The target was a DUF3850 domain-containing protein from Pseudomonas, and the sequence used may represent one domain of it. The binding site consisted mostly of loops, with acidic side chains lying beside a few hydrophobic ones.

Target sequence: MRKFKLKFKYDADDMNPKTLETDRSIKVGDAVELEDGFWYGVMEIRILKRDIQLILSKSSQDAEEAKLVMMQLLSD

Starting nanobody (VHH) sequence: QVQLVESGGGLVQAGASLRLSCAASGSISSSNIKAMGWYRQAPGKQRELVAAIINRSGPTNYADSVKGRFTISRDRAKNMVYLQMNSLKPEDTAVYYCNFKIRLSVDVIDSWGQGTQVTVSS

A model of the two together, with the target as the first chain:
């Protein structure tokens, strides 16, 4: 299990999940499912002093939508 | 549109209990709710998160000052959220607001109630 800190580039909110624990290898361009029931594109991975942080795109209802939404936001 | 109505506030003595309710109505699907919870704001202070429920993980984000005394819960079928407040203290005096975080199309929106006053006398 790895634990990632989360940062929401869009729709940041104090009720958002703070971390993700997973056995998955995660890379930029992937989509991840969070405990709020939604999927998020991984826009960036930051290596912090003690943590790994995922920078997340907007919420989506499935992995394919999350990737498409993220790609649209990056081309804007 | 989604409308939230809080109820259950009032004036009570220290040590008493109150149960706040929040009813959500309007065009809402439970599958679009990301999170729900309660905030409070005392006069001259910033609004603070009291407790939240993240859709799939359950109750979380209890403020340190309320841990062990307050319990958040929900009724998924009715889109209701509740705050059981036990062992109330004067410092719990505030307007309590219900809030839902809802995904609509490409955006996440906040839905807020108008608030319910809780006053705790010593």
């Amino acid at each position: 299990m790895r634990k990632f800190k989360l940062k929401f580039k869009y729709d940041a909110d104090d009720m958002n999940p703070k971390t993700l624990e997973t056995d998955r290898s995660i890379k930029v361009g992937d989509a991840v499912e969070l405990e709020d029931g939604f999927w998020y594109g991984v826009m960036e991975i930051r290596i912090l002093k003690r943590d790994i942080q995922l920078i997340l795109s907007k919420s989506s209802q499935d992995a394919e939508e999350a990737k498409l939404v993220m790609m649209q936001l990056l081309s804007d | 549109q989604v409308q939230l109505v809080e109820s259950g506030g009032g004036l009570v003595q220290a040590g008493a209990s109150l149960r706040l309710s929040c009813a959500a109505s309007g065009s809402i699907s439970s599958s679009n709710i990301k999170a729900m919870g309660w905030y409070r704001q005392a006069p001259g202070k910033q609004r603070e998160l009291v407790a939240a429920i993240i859709n799939r993980s359950g109750p979380t984000n209890y403020a340190d000052s309320v841990k062990g005394r307050f319990t958040i819960s929900r009724d998924r079928a009715k889109n209701m959220v509740y705050l059981q407040m036990n062992s109330l203290k004067p410092e719990d005096t505030a307007v309590y607001y219900c809030n839902f975080k809802i995904r609509l199309s490409v955006d996440v929106i906040d839905s807020w109630g108008q608030g319910t006053q809780v006053t705790v006398s010593s």

Residues are numbered sequentially along each chain, not by an antibody scheme. In the starting model, binder Ala35, Tyr39, Leu49, Ala52 and Lys101 surrounded target Met15. CDR2 lay against target Glu35 and Asp36, while CDR1 and CDR3 reached the surface around target Phe38, Ser59 and Gln61. All structures and changes in binding were computed, not measured in the laboratory.

## Variant 1: R103K

In silico, the R103K variant's affinity declined sharply relative to the starting design. In CDR3, Arg103 had rested against target Phe38 and Ser59 and hydrogen bonded to the serine's backbone and side chain. Lysine keeps the charge but has less reach and fewer donors, which may have mattered here, although the variant could not be placed reliably on the target.

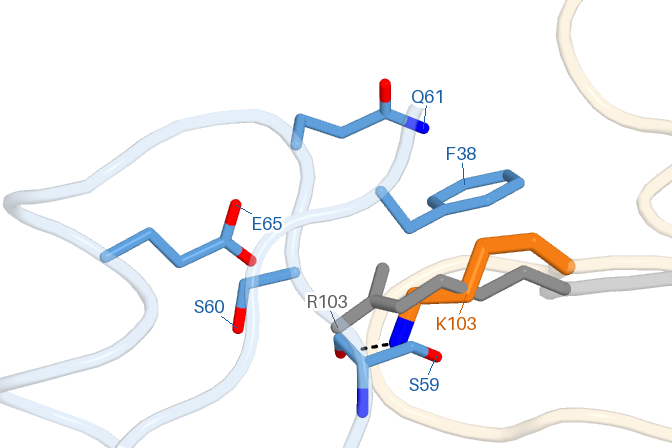
R103K beside target Phe38, Ser59, Gln61 and Glu65, with the old side chain in gray, the new one in orange and target residues in blue. These views use one predicted model apiece and draw its polar contacts as dashes; some don't hold up in repeat predictions, and the text doesn't count them.

## Variant 2: A52Y and N55E

Predicted affinity for the A52Y/N55E variant went down steeply. In CDR2, Ala52 had touched target Met15, and Asn55 had hydrogen bonded to the backbone of target Asp36. No dependable binding geometry emerged. Tyrosine may have crowded the methionine, or glutamate may have been repelled by the acidic loop, but the edits were not separated.

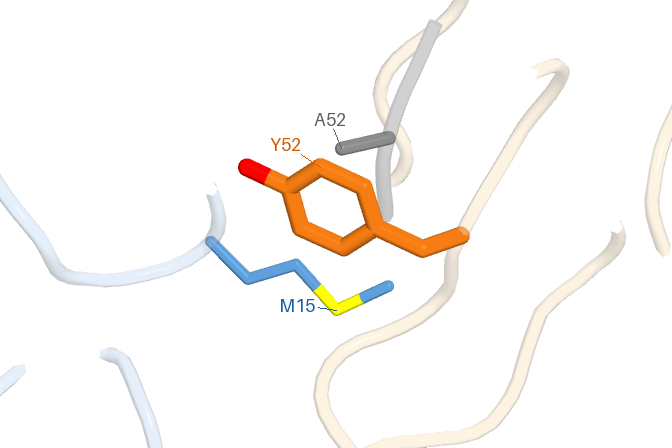
A52Y beside target Met15.

## Variant 3: S29F and I109T

Under S29F and I109T, the binder's predicted affinity moved downward. Neither Ser29 in CDR1 nor Ile109 in CDR3 had touched the target consistently, and the variant's placement was uncertain, so the contacts did not explain the loss.

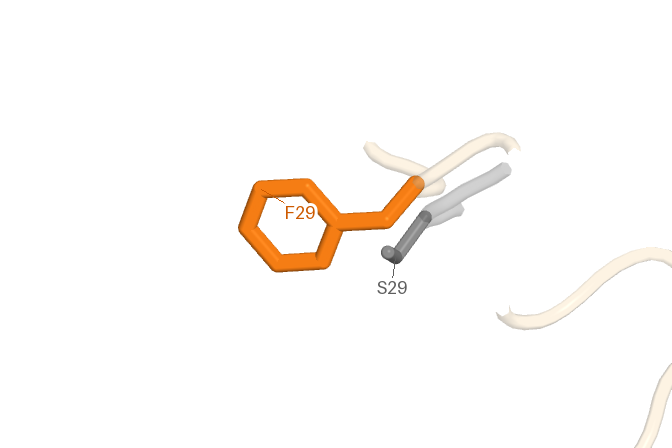
S29F, overlaid on the earlier design's pose, with no target residue near enough to draw.

## Variant 4: I109T

With I109T alone, computed affinity declined relative to the running best, still the starting design. The complex was again poorly defined, and the loss did not require S29F. Replacing isoleucine with a smaller, polar side chain may have disturbed the shape of CDR3 indirectly.

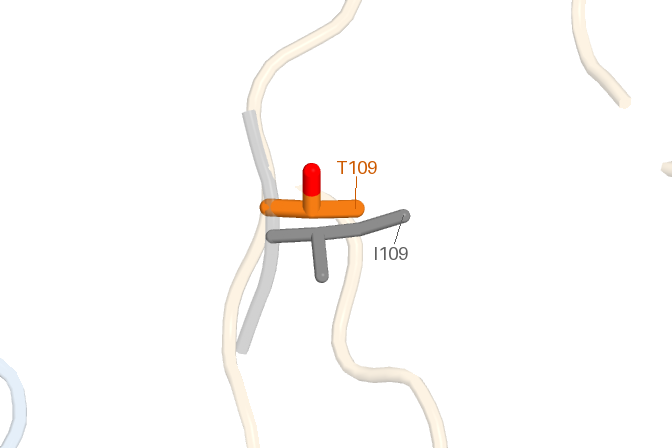
I109T, with no target residue within drawing range.

## Variant 5: I54Y and V108T

Predicted affinity for the I54Y/V108T variant went up, and it became the running best. In CDR2, Tyr54 kept the isoleucine's packing against target Pro17, Glu35 and Asp36 and added a hydrogen bond to the Met15 backbone. In CDR3, Thr108 stayed against target Asp11 and gained a hydrogen bond to it through its own backbone.

Elsewhere, binder Ser31 and Arg56 gained hydrogen bonds to target Gln61 and Gly37, respectively, while salt bridges to target Asp36 and Glu33 were lost. Adding polar contacts while preserving packing plausibly helped, but neither edit could be credited alone.

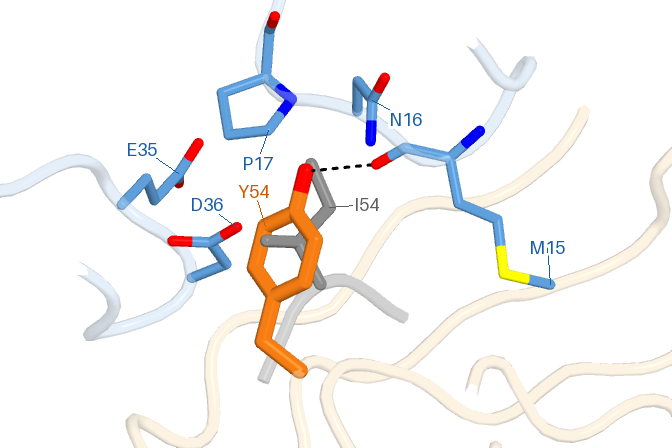
I54Y among target Met15, Asn16, Pro17, Glu35 and Asp36.

## Variant 6: Y54W and R103H

Under Y54W and R103H, modelled affinity moved far downward. Binder Trp54 reproduced the tyrosine's contacts. Binder His103 remained against target Phe38 and Ser59, but bonded to the serine's side chain instead of its backbone and lacked the salt bridge that Arg103 had by then formed with target Glu65. A short, mostly neutral histidine may have suited this spot poorly, though tryptophan's bulk could also have contributed.

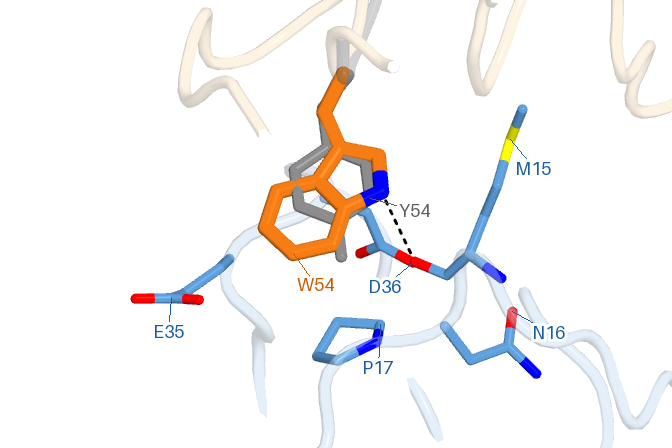
Y54W among target Met15, Asn16, Pro17, Glu35 and Asp36.

## Variant 7: I53M

In silico, the I53M variant's affinity fell far below that of the running best. Neither side chain at this CDR2 position made a lasting target contact. Nearby, binder Arg56 lost its bond to the target Gln61 backbone, and binder Pro59 came away from target Glu35, suggesting that the branched isoleucine helped hold the loop in shape.

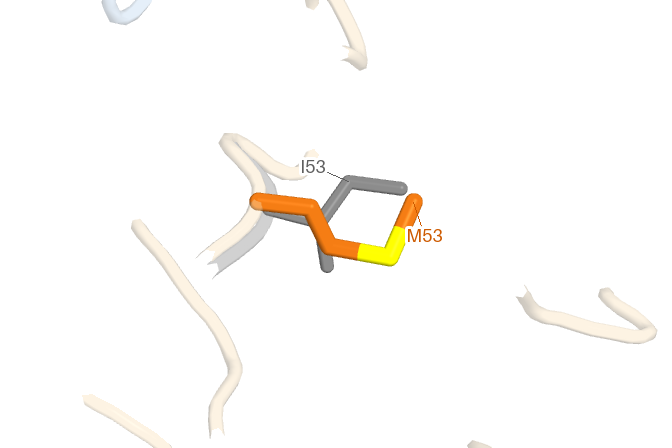
I53M, with no target residue close enough to show.

## Variant 8: R103K

Predicted affinity for R103K, now on the I54Y/V108T background, went up greatly, and the edit was carried forward. Binder Lys103 gave up the salt bridge to target Glu65, kept the packing against Phe38 and Ser59, and bonded to both the backbone and side chain of that serine. Binder Lys34 also gained a bond to target Ser59, and binder Lys101 a salt bridge to target Asp13.

The same edit had been strongly unfavorable in variant 1. The intervening edits may have shifted the interface enough for lysine to fit.

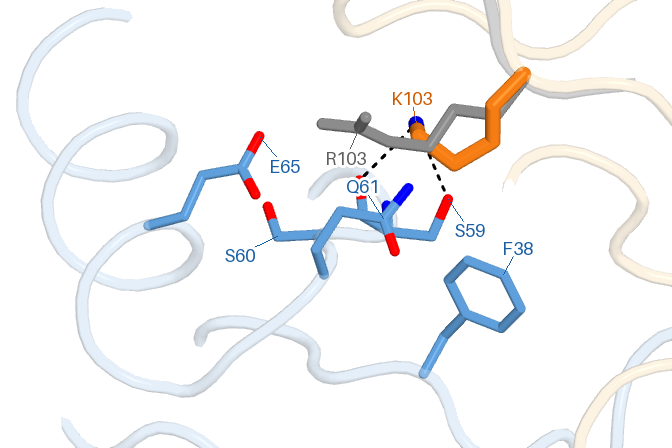
R103K beside target Phe38, Ser59, Gln61 and Glu65.

## Variant 9: R56K and S57G

Under R56K and S57G, expected affinity dropped sharply. In CDR2, Lys56 still lay against target Gly37 and Phe38 and bonded to Gln61, but lost arginine's hydrogen bonds to the Gly37 and Gln61 backbones. Binder Gly57 lost serine's bond to the target Glu35 backbone. Either loss, or the flexibility of glycine, could have been responsible.

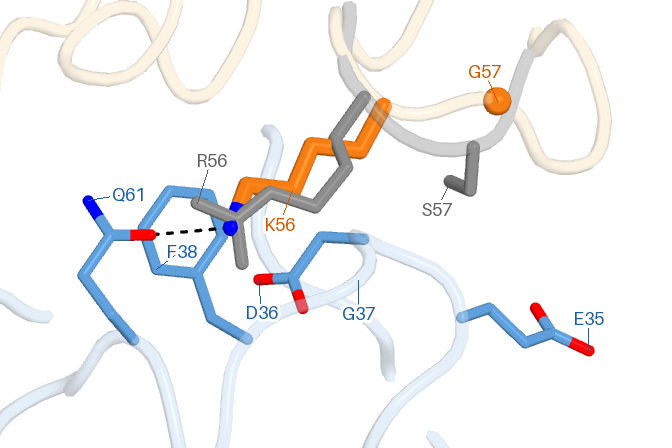
R56K and S57G with target Glu35, Asp36, Gly37, Phe38 and Gln61.

## Variant 10: D107P

The D107P variant's computed affinity declined steeply relative to the running best. In CDR3, Asp107 had formed a salt bridge with target Lys58, whereas proline made no stable contact. Neighboring binder Thr108 also lost its packing against target Asp11. Removing the charge and constraining the backbone may both have been costly.

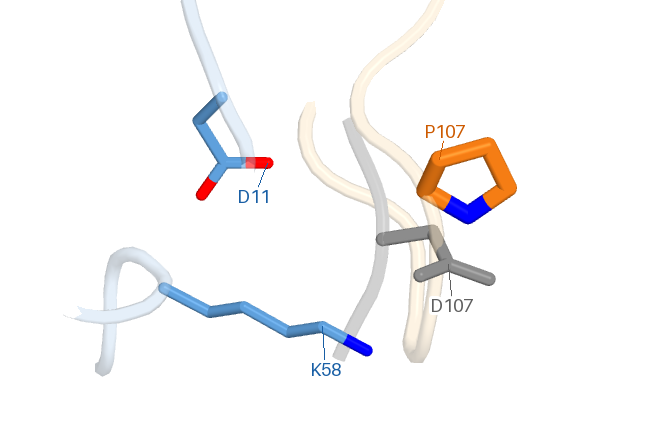
D107P near target Asp11 and Lys58.

## Variant 11: N32K and G37T

Predicted affinity for the N32K/G37T variant went down by a large margin. In CDR1, Lys32 did not replace the hydrogen bond from Asn32 to target Gln61. Binder position 37 only grazed target Met15 before and after, while binder Lys34 left target Ser59 and paired with Asp13. This rearrangement may explain the decline, but it could not be assigned to either edit.

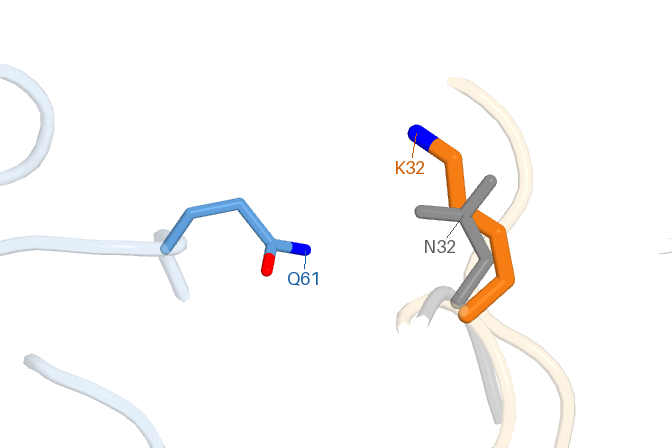
N32K near target Gln61.

## Variant 12: R56F

Under R56F, the binder's modelled affinity moved strongly downward. Phenylalanine still touched target Gly37 but lost arginine's hydrogen bonds to Gly37 and Gln61 and its packing against Phe38. Binder Asn32 also lost its bond to target Gln61. This surface appeared to favor a long hydrogen bond donor, which a phenyl ring cannot replace.

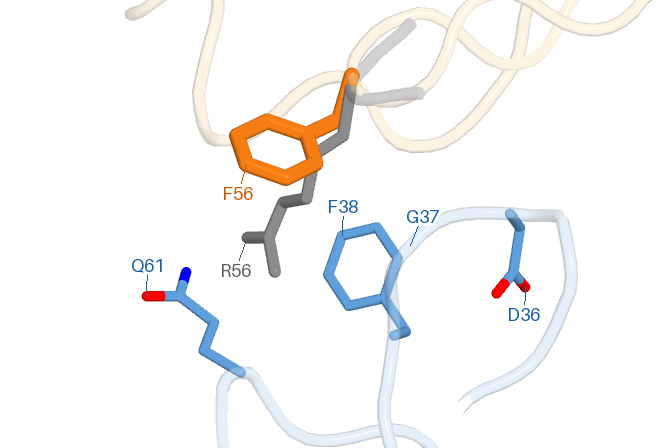
R56F with target Asp36, Gly37, Phe38 and Gln61.

## Variant 13: I53M

In silico, I53M lowered affinity relative to the running best, which now carried Lys103. The residue again had no persistent target contact, yet binder Asn32 and Arg56 lost bonds to target Gln61, and binder Lys103 lost packing against target Ser59. Declines on both backgrounds were consistent with a supporting role for Ile53.

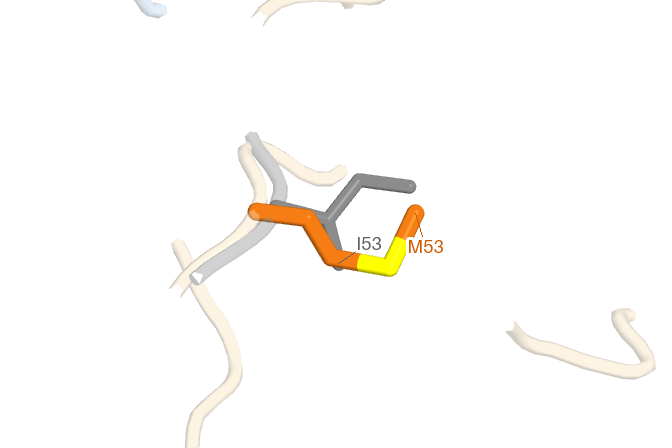
I53M, with no target residue near enough to appear.

## Variant 14: S57A and N99A

Predicted affinity for the S57A/N99A variant fell steeply. Alanine at binder position 57 removed the hydroxyl, and the hydrogen bond to the target Glu35 backbone disappeared. Position 99 in CDR3 only brushed target Met15 in either form. The missing bond offered the more direct explanation, although a structural role for binder Asn99 was not excluded.

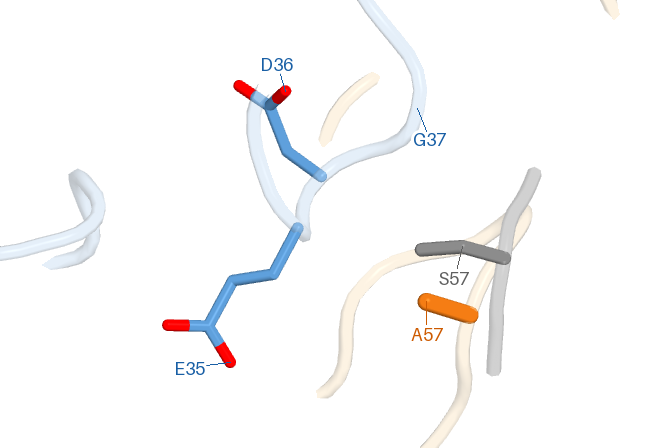
S57A beside target Glu35, Asp36 and Gly37.

## Variant 15: A52G and S57T

Under A52G and S57T, predicted affinity moved upward, and both edits joined the running best. Binder Thr57 kept the bond to the target Glu35 backbone and added packing against Asp36, as suits a side chain bearing both a hydroxyl and a methyl group. Binder Gly52 largely gave up contact with target Met15, while binder Ala35 regained it. Either edit may have supplied the gain.

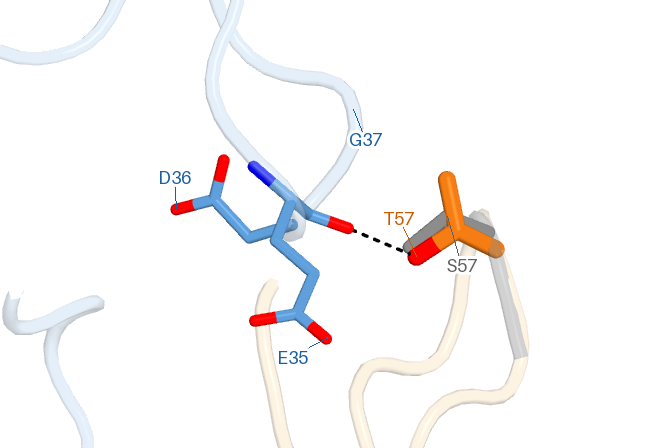
S57T beside target Glu35, Asp36 and Gly37.

## Variant 16: Y54R and T57D

The Y54R/T57D variant's computed affinity declined greatly relative to the running best. Binder Tyr54 and Thr57 had both engaged target Glu35 and Asp36, but the new complex was too uncertain to assign contacts. Aspartate may have been repelled by those acidic residues, and flexible arginine may have been a poor substitute for the aromatic ring.

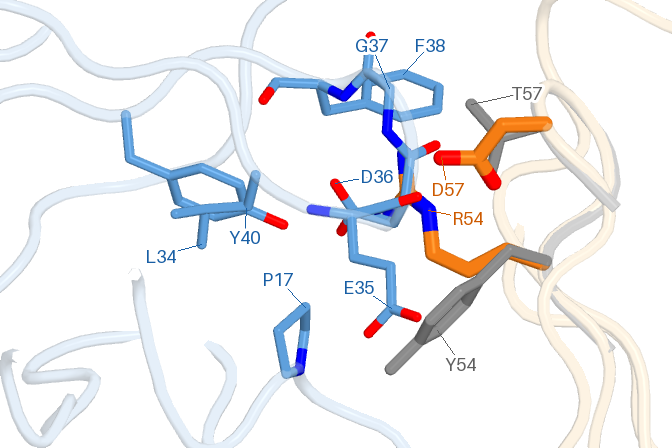
Y54R and T57D, overlaid on the earlier design's pose, with target Pro17, Glu35, Asp36, Phe38 and Tyr40.

## Variant 17: G37F and I53V

Predicted affinity for the G37F/I53V variant went down. Binder Phe37 reached target Asp13, Asp14 and Met15, where glycine had made little contact, while position 53 stayed marginal to the interface. However, binder Ala35 and Tyr39 lost packing against target Met15 and Asp14, respectively. The ring may have displaced useful contacts, or valine may have supported CDR2 less well.

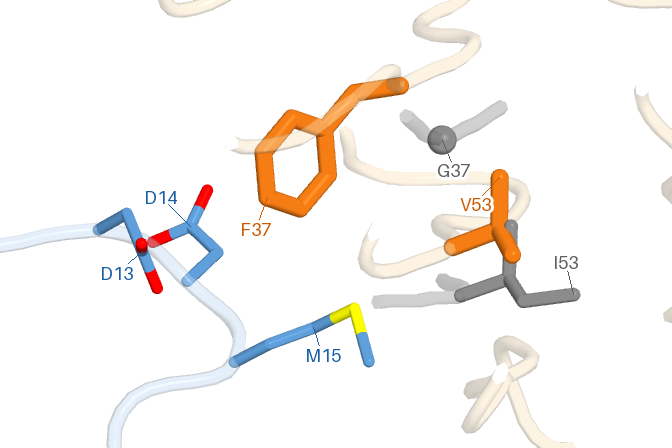
G37F and I53V with target Asp13, Asp14 and Met15.

## Variant 18: A35F

Under A35F, modelled affinity moved downward. In CDR1, phenylalanine lay against target Met15 as alanine had, without gaining another partner. Hydrogen bonds from binder Ser31 to target Gln61 and from binder Tyr39 to target Asp14 were lost, suggesting that the extra bulk pushed neighboring residues out of position.

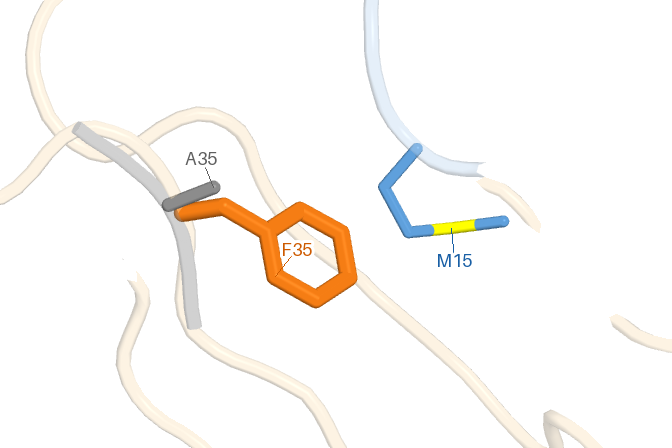
A35F beside target Met15.

## Variant 19: R56F and K103R

In silico, the R56F/K103R variant's affinity fell far below that of the running best. Binder Phe56 touched target Phe38 but lost the hydrogen bonds to Gly37 and Gln61. Binder Arg103 retained the lysine's contacts and restored the salt bridge to target Glu65. R56F was the likelier cause, given its effect alone in variant 12, although K103R also reversed an earlier gain.

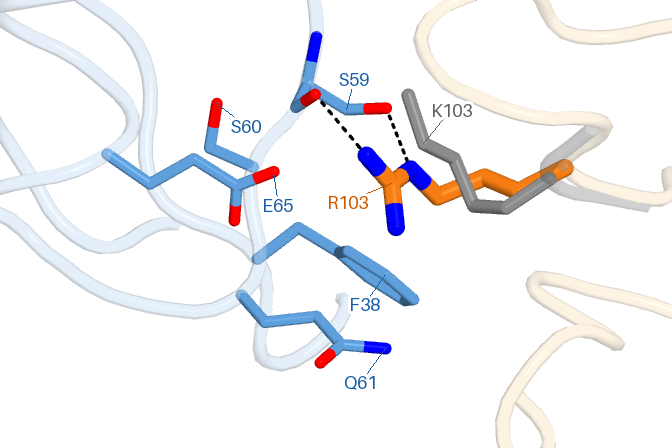
K103R beside target Phe38, Ser59, Gln61 and Glu65.

## Final design

The best design overall was variant 15, which carried A52G, I54Y, S57T, R103K and V108T. Its predicted affinity was far above that of the starting nanobody, and its interface was modelled with confidence.

Final sequence: QVQLVESGGGLVQAGASLRLSCAASGSISSSNIKAMGWYRQAPGKQRELVAGIYNRTGPTNYADSVKGRFTISRDRAKNMVYLQMNSLKPEDTAVYYCNFKIKLSVDTIDSWGQGTQVTVSS

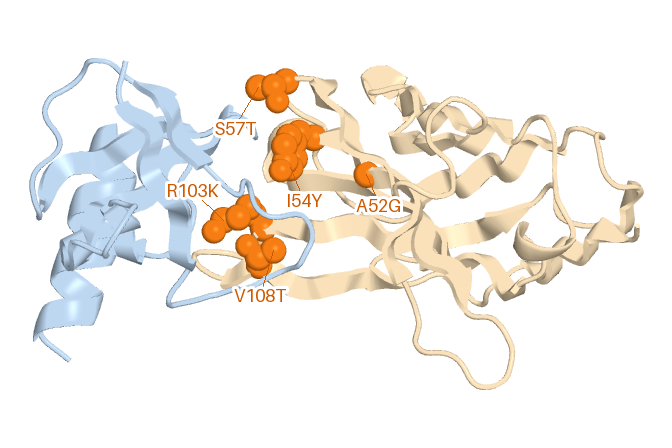
The whole final complex, with the target in pale blue, the binder in pale orange and side chains that differ from the start as orange spheres.

## What the predictions favored

Along target residues 35 to 38, the predictions favored CDR2 side chains that combined packing with hydrogen bonds to the target backbone: tyrosine at binder position 54, arginine at 56 and a small hydroxyl-bearing residue at 57. Of these, only position 56 was edited alone. Target Phe38 and Ser59 were met by binder Lys34 and Lys103, and target Gln61 by binder Ser31, Asn32 and Arg56. Lysine was preferred at 103 only once Tyr54 and Thr108 were present, so a rejected edit can merit retesting on a new background.

Around target Asp14 and Met15, the favored design kept small residues at binder positions 35, 37 and 52, alongside framework Tyr39 and Leu49. CDR3 supplied complementary charges, Lys101 for target Asp13 and Asp107 for target Lys58, with Thr108 resting against target Asp11.

The predictions disfavored variants that added bulk near target Met15, placed acidic residues beside target Glu35 and Asp36, removed hydrogen bond donors from binder positions 56 or 57, or put proline at 107. They also favored keeping binder Ile53 and Ile109, despite their little or no direct contact with the target.